Editing a minibinder against ribonuclease P protein

The target is the ribonuclease P protein component from Bacillota.

Target sequence: MKKIEIIKSSREYTEIINNSKSKKSKYFSIYYRKNNDSNRYGITVPKKTGTAVTRNKIKRRIKNIIDNNKKVVHNGYDYVIIIKKGILDLTYKEIENELLKLMSIGDKFETK

Starting binder sequence: DEEEEFFALMSKYARRVRRLRQQGRETLANEAAERYFMELVQEFASDGLLERMREGYRRYFLQ

This is the structural model for those sequences.
Amino acid sequence: MKKIEIIKSSREYTEIINNSKSKKSKYFSIYYRKNNDSNRYGITVPKKTGTAVTRNKIKRRIKNIIDNNKKVVHNGYDYVIIIKKGILDLTYKEIENELLKLMSIGDKFETK
Amino acid sequence: DEEEEFFALMSKYARRVRRLRQQGRETLANEAAERYFMELVQEFASDGLLERMREGYRRYFLQ
Repeated sequence: MKKIEIIKSSREYTEIINNSKSKKSKYFSIYYRKNNDSNRYGITVPKKTGTAVTRNKIKRRIKNIIDNNKKVVHNGYDYVIIIKKGILDLTYKEIENELLKLMSIGDKFETK
Repeated sequence: DEEEEFFALMSKYARRVRRLRQQGRETLANEAAERYFMELVQEFASDGLLERMREGYRRYFLQ
């Protein structure tokens, strides 16, 4: 995932979470906003999910899944992806399946 | 309980932002508001509390 694709500032995260539509599942809350440009991504793993090492591993897995599936992810959006504790029970492939259910162009953006 | 813990922390942060605004320090207040909101997300990111965070941010952090 390239640096220009990463949302980092608290300002941008706060703006997106507060001014966007969302899709939600047991494992993710995803806030999405049309940007008329290339996709950008912010990934937040709450502290209660685990240690810093565990949270960084989860974040890296999510980035990898997105990088490997860019062709099927909805284009032209800013995304803020909030990870839920249930993620700890999933394998990498299960995480991939669950994330793509929410972000894939094969599925419409729906409220869950 | 987590909901009580959440509201206590959100109230504390809202008071800090308000104090900065009352001192005329609007840039610092806006920056603090944004940072405090993300700290709440980092601590309490359940779906129910996320909606409470959004509502509280609009009511108490932005004035």

All structures and binding changes here are computed from modelled interfaces, and none is measured.

Step 1. Problem: How does Y57N, in the binder's third helix, compare with the starting design? Solution: It is a large predicted loss. Y57 lies against target T14 and N18, and with asparagine the binder cannot be placed reliably. The small amide probably cannot replace the ring's broad surface.

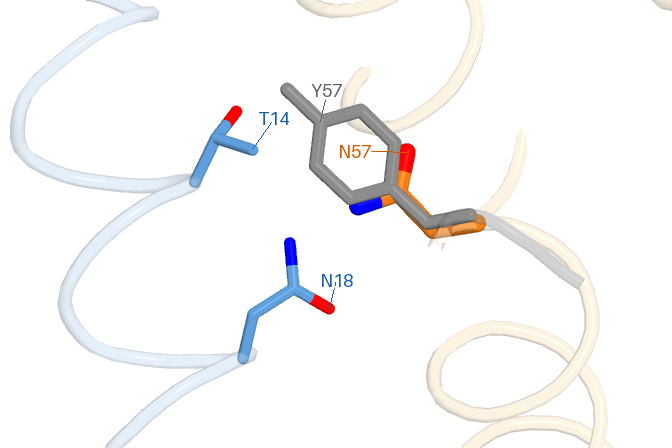
Y57N by target T14 and N18, with the old side chain gray, the new one orange and target residues blue. Each close-up shows one of several predicted models, with close polar atoms joined by dashes; the discussion ignores those that don't recur across predictions.

Step 2. Problem: What does E43T do in the binder's second helix? Solution: The calculation favors it, making it the current lead. E43 forms a salt bridge with target K47, whereas threonine rests against target K48 and makes backbone-to-backbone hydrogen bonds with both lysines. Binder E39 takes over the salt bridge. Close backbone pairing may matter more here than charge.

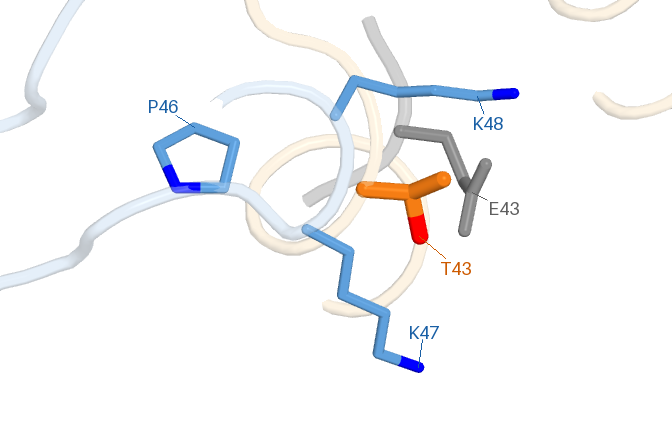
E43T by target P46, K47 and K48.

Step 3. Problem: How does V17I/E34A, in binder helices 1 and 2, fare? Solution: It is predicted to be helpful and joins the current lead. Binder residue 17 has no lasting target contact in either form. A34 gives up glutamate's contact with target R11 but keeps the packing and backbone hydrogen bond at target T14. A small residue seems sufficient, though neither edit can be credited alone.

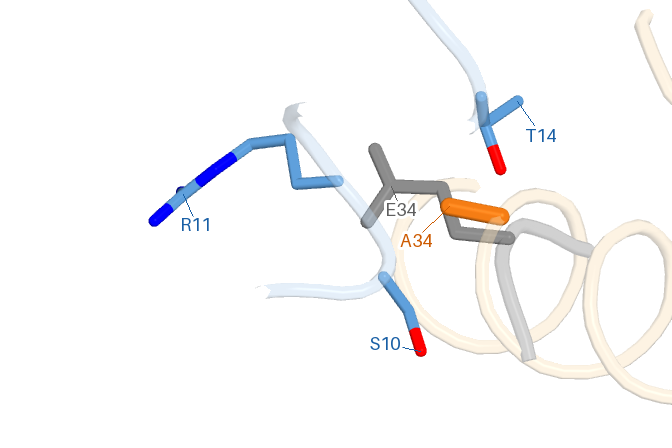
E34A by target S10, R11 and T14.

Step 4. Problem: What follows from A45G, in the loop after binder helix 2? Solution: The calculation strongly disfavors it. A45 nestles against target P46, K48 and K85, while glycine only grazes P46. Removing the methyl group probably leaves a gap and loosens the loop.

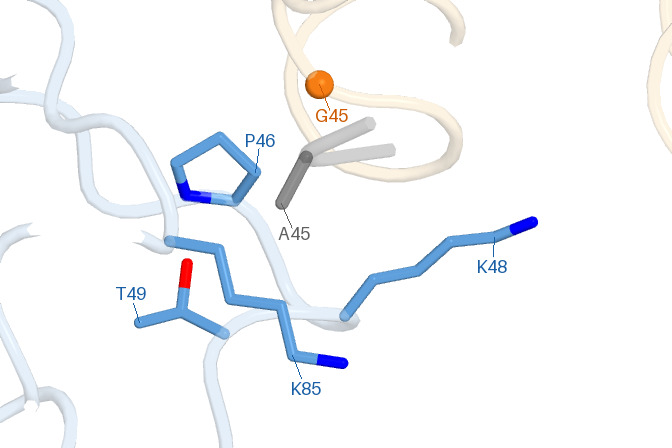
A45G by target P46, K48, T49 and K85.

Step 5. Problem: What is the effect of M38A/Q42M in binder helix 2? Solution: It is a predicted gain, and both edits enter the current lead. A38 loses methionine's contact with target S10 but still meets target Y13. M42 keeps glutamine's backbone bond to target K47 and adds packing against target Y13 and T44, while binder V41 also reaches Y13. Together the edits may fit nonpolar surface better around that ring.

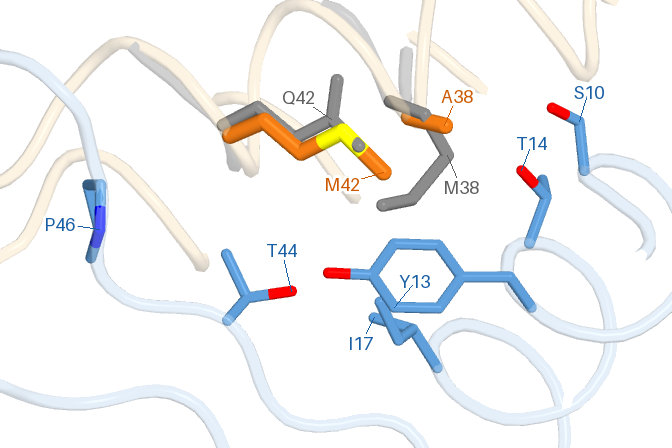
M38A/Q42M by target S10, Y13, T14, I17, T44 and P46.

Step 6. Problem: How does E5L/A34I, in binder helices 1 and 2, compare with the current lead? Solution: It is predicted to be harmful. L5 cannot make glutamate's salt bridge with target K48. I34 leans on target S10 and R11 instead of T14, and binder A38, V41 and M42 all lose target Y13. The branched side chain may displace the helix, but either edit could be responsible.

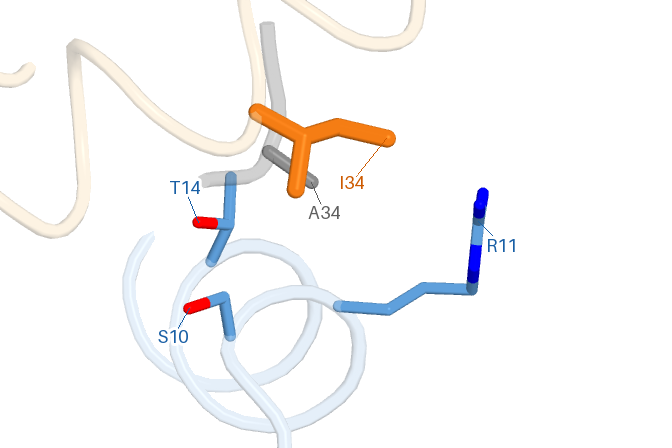
A34I by target S10, R11 and T14.

Step 7. Problem: What does the calculation make of E5Q/F37Y, in the same two helices? Solution: The pair is heavily disfavored. In the current lead, binder E5 pairs with target K48 and binder F37 covers target T14, I17 and N18. With the charge removed and a hydroxyl added, no dependable binding arrangement emerges, so the cause stays unclear.

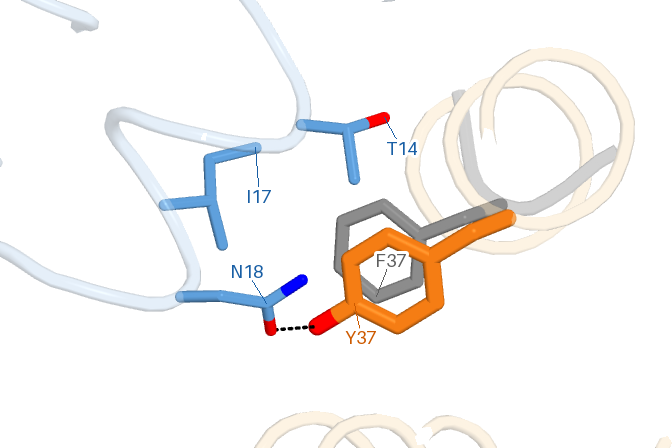
F37Y by target T14, I17 and N18.

Step 8. Problem: What happens with R54K in binder helix 3? Solution: It is predicted to be harmless, without improving on the current lead. R54 contacts target I17 and Y31 and hydrogen-bonds to the I17 backbone. Lysine loses that bond and sits near the like-charged target K24, yet lies along target I17 and N18. A long side chain against I17 may be enough.

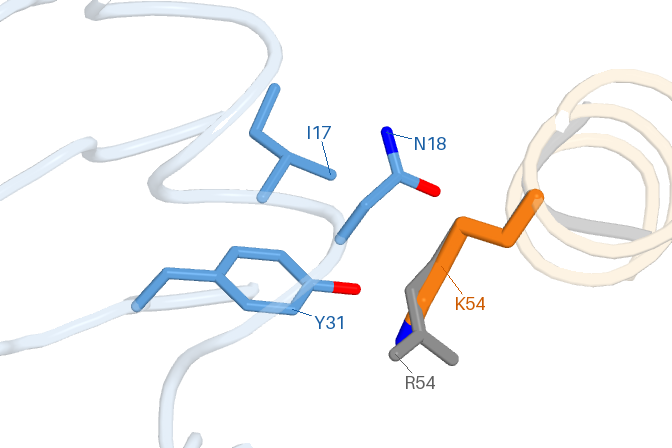
R54K by target I17, N18 and Y31.

Step 9. Problem: How does E5R/A34L, in binder helices 1 and 2, fare? Solution: The predicted loss is large. R5 abandons the salt bridge with target K48, plausibly through charge repulsion. L34 keeps target T14 and adds R11, but binder V41 and M42 lose target I82 and T44, respectively. Charge, bulk or both may be at fault.

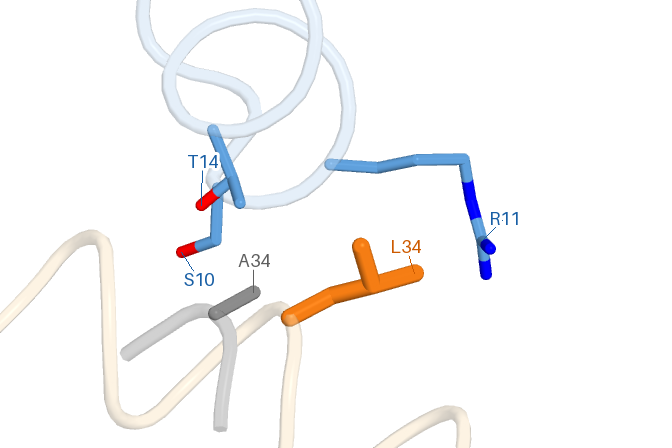
A34L by target S10, R11 and T14.

Step 10. Problem: What comes of A34E/R54E, in binder helices 2 and 3? Solution: It is predicted to be very harmful. E54 loses the bond to the target I17 backbone but gains a salt bridge with target K24 and a hydrogen bond to target Y31. Restored E34 packs against target R11 instead of T14, and binder M42 leaves target Y13. These mixed changes do not clearly explain so large a drop.

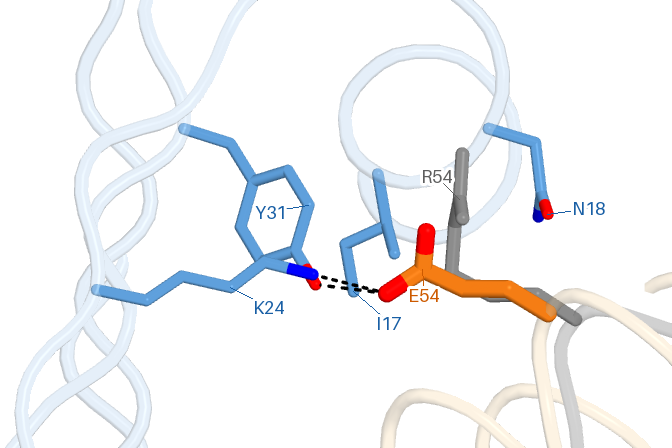
R54E by target I17, N18, K24 and Y31.

Step 11. Problem: What is the effect of E31R/F37I in binder helix 2? Solution: The calculation strongly disfavors it. Arginine replaces the acidic partner of target R11, and isoleucine replaces the flat ring over target T14, I17 and N18. The model settles on no trustworthy complex, and either change could account for that.

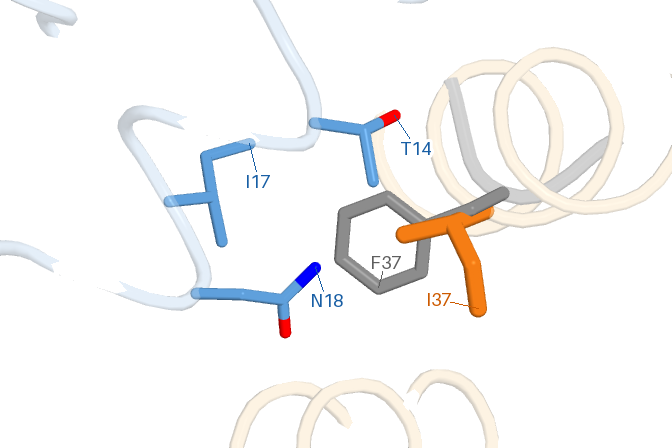
F37I by target T14, I17 and N18.

Step 12. Problem: What does E51R do in binder helix 3? Solution: The prediction is essentially unchanged, and the current lead stays. E51's salt bridge with target K24 disappears, and arginine finds no stable partner. That bridge appears dispensable, perhaps because water competes for both charges.

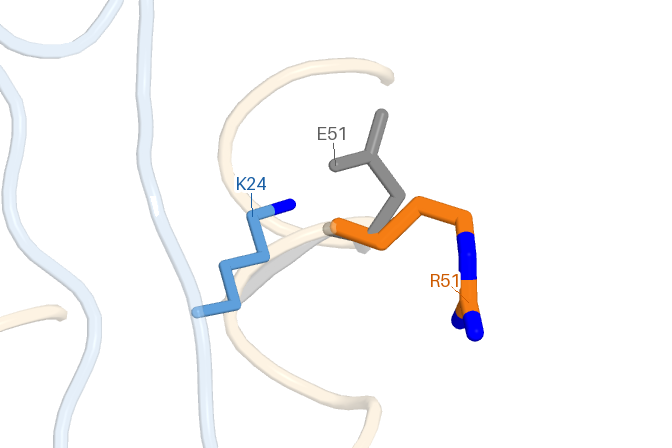
E51R by target K24.

Step 13. Problem: How does F37Y/F44E, in binder helix 2 and the following loop, fare? Solution: A large loss is predicted. F37 covers target T14, I17 and N18, and F44 rests against target K48. Glutamate could in principle pair with that lysine, but the variant has no reliable placement. F37Y also features in step 7, so F44E cannot be singled out.

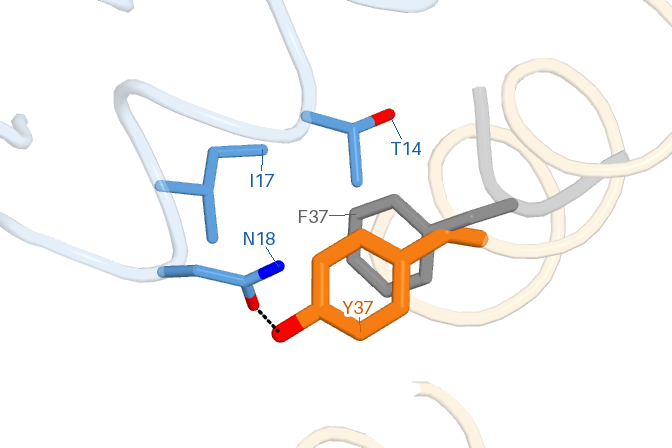
F37Y by target T14, I17 and N18.

Step 14. Problem: What follows from V41Q in binder helix 2? Solution: It is predicted to be severely harmful. V41 sits among target Y13, I17 and I82, and with glutamine the modelled complex becomes uncertain. This largely nonpolar patch probably suits neither the amide nor its extra length.

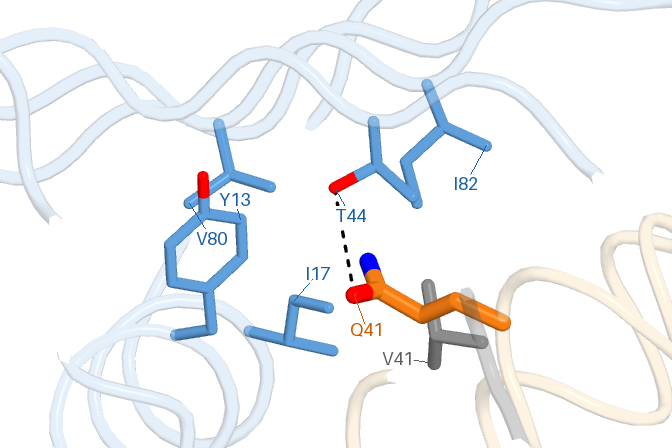
V41Q by target Y13, I17, T44, V80 and I82.

Step 15. Problem: How does E31R/F37Y, in binder helix 2, compare with the current lead? Solution: It is another large predicted loss. Y37 keeps phenylalanine's contacts with target T14, I17 and N18, but R31 loses the salt bridge to target R11, and binder A38 and M42 leave target Y13. Every variant containing F37Y fares badly, which casts suspicion on the hydroxyl, although that edit is never tested alone.

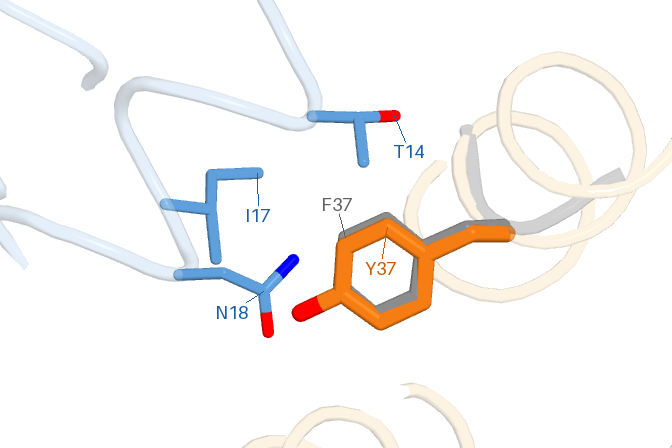
F37Y by target T14, I17 and N18.

Step 16. Problem: What comes of D47S/E51Y, in the binder's loop and third helix? Solution: The calculation disfavors it. D47 only brushes target K84, E51 pairs with target K24, and neither replacement holds a contact. Losing the E51 bridge costs little in step 12, so the contacts alone do not explain this result.

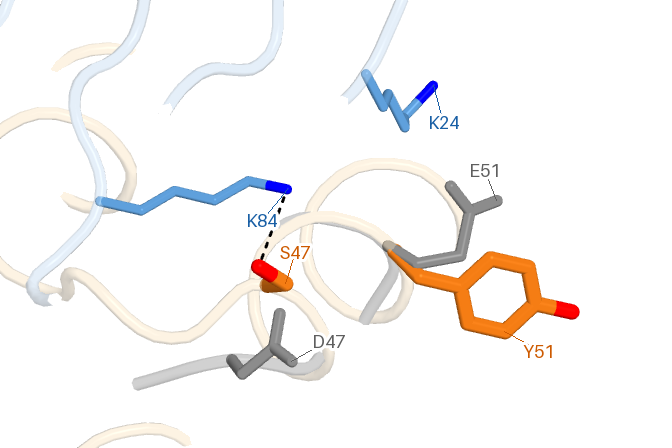
D47S/E51Y by target K24 and K84.

Step 17. Problem: What does V41Y do in binder helix 2? Solution: It brings a large predicted loss. Tyrosine keeps target I17 and hydrogen-bonds to target N18, but gives up valine's contacts with target Y13 and I82. The ring seems too big for the space valine fills.

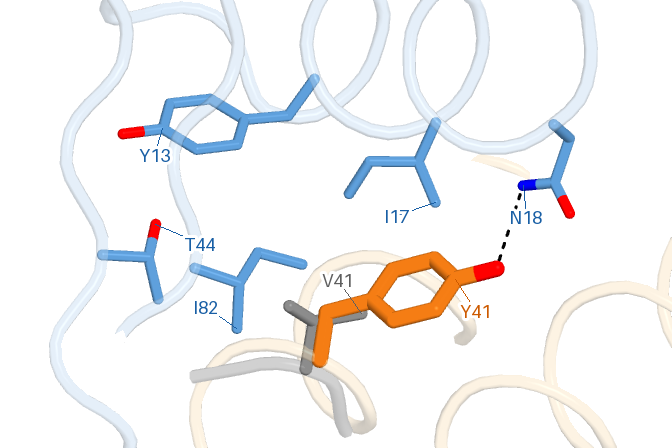
V41Y by target Y13, I17, N18, T44 and I82.

The best design carries V17I/E34A/M38A/Q42M/E43T, from steps 2, 3 and 5, and its predicted binding is far better than the starting design's.

Final binder sequence: DEEEEFFALMSKYARRIRRLRQQGRETLANEAAARYFAELVMTFASDGLLERMREGYRRYFLQ

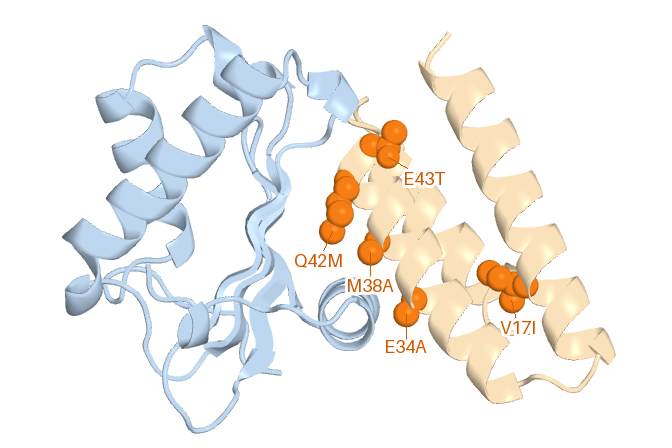
The final complex, with the target pale blue, the binder pale orange and side chains that differ from the start as orange spheres.

Against this target, the predictions favor close, mostly nonpolar packing. Binder position 41 needs a compact hydrophobic side chain among target Y13, I17 and I82. Position 57 prefers tyrosine to asparagine over target T14 and N18, and position 45 prefers alanine to glycine beside target P46. Binder T43 is favored for backbone pairing with target K47 and K48. Evidence from paired edits also supports binder F37 over target I17, alanine at 34 and 38, M42 against target Y13 and T44, and glutamates at 5 and 31 facing target K48 and R11.

The calculation tolerates lysine at binder position 54 and arginine at 51. It argues against polar or bulky residues at 41 and, less certainly, against enlarging 34 or replacing F37. An added salt bridge or hydrogen bond is no guarantee of a predicted gain, especially when packing around target Y13 is lost.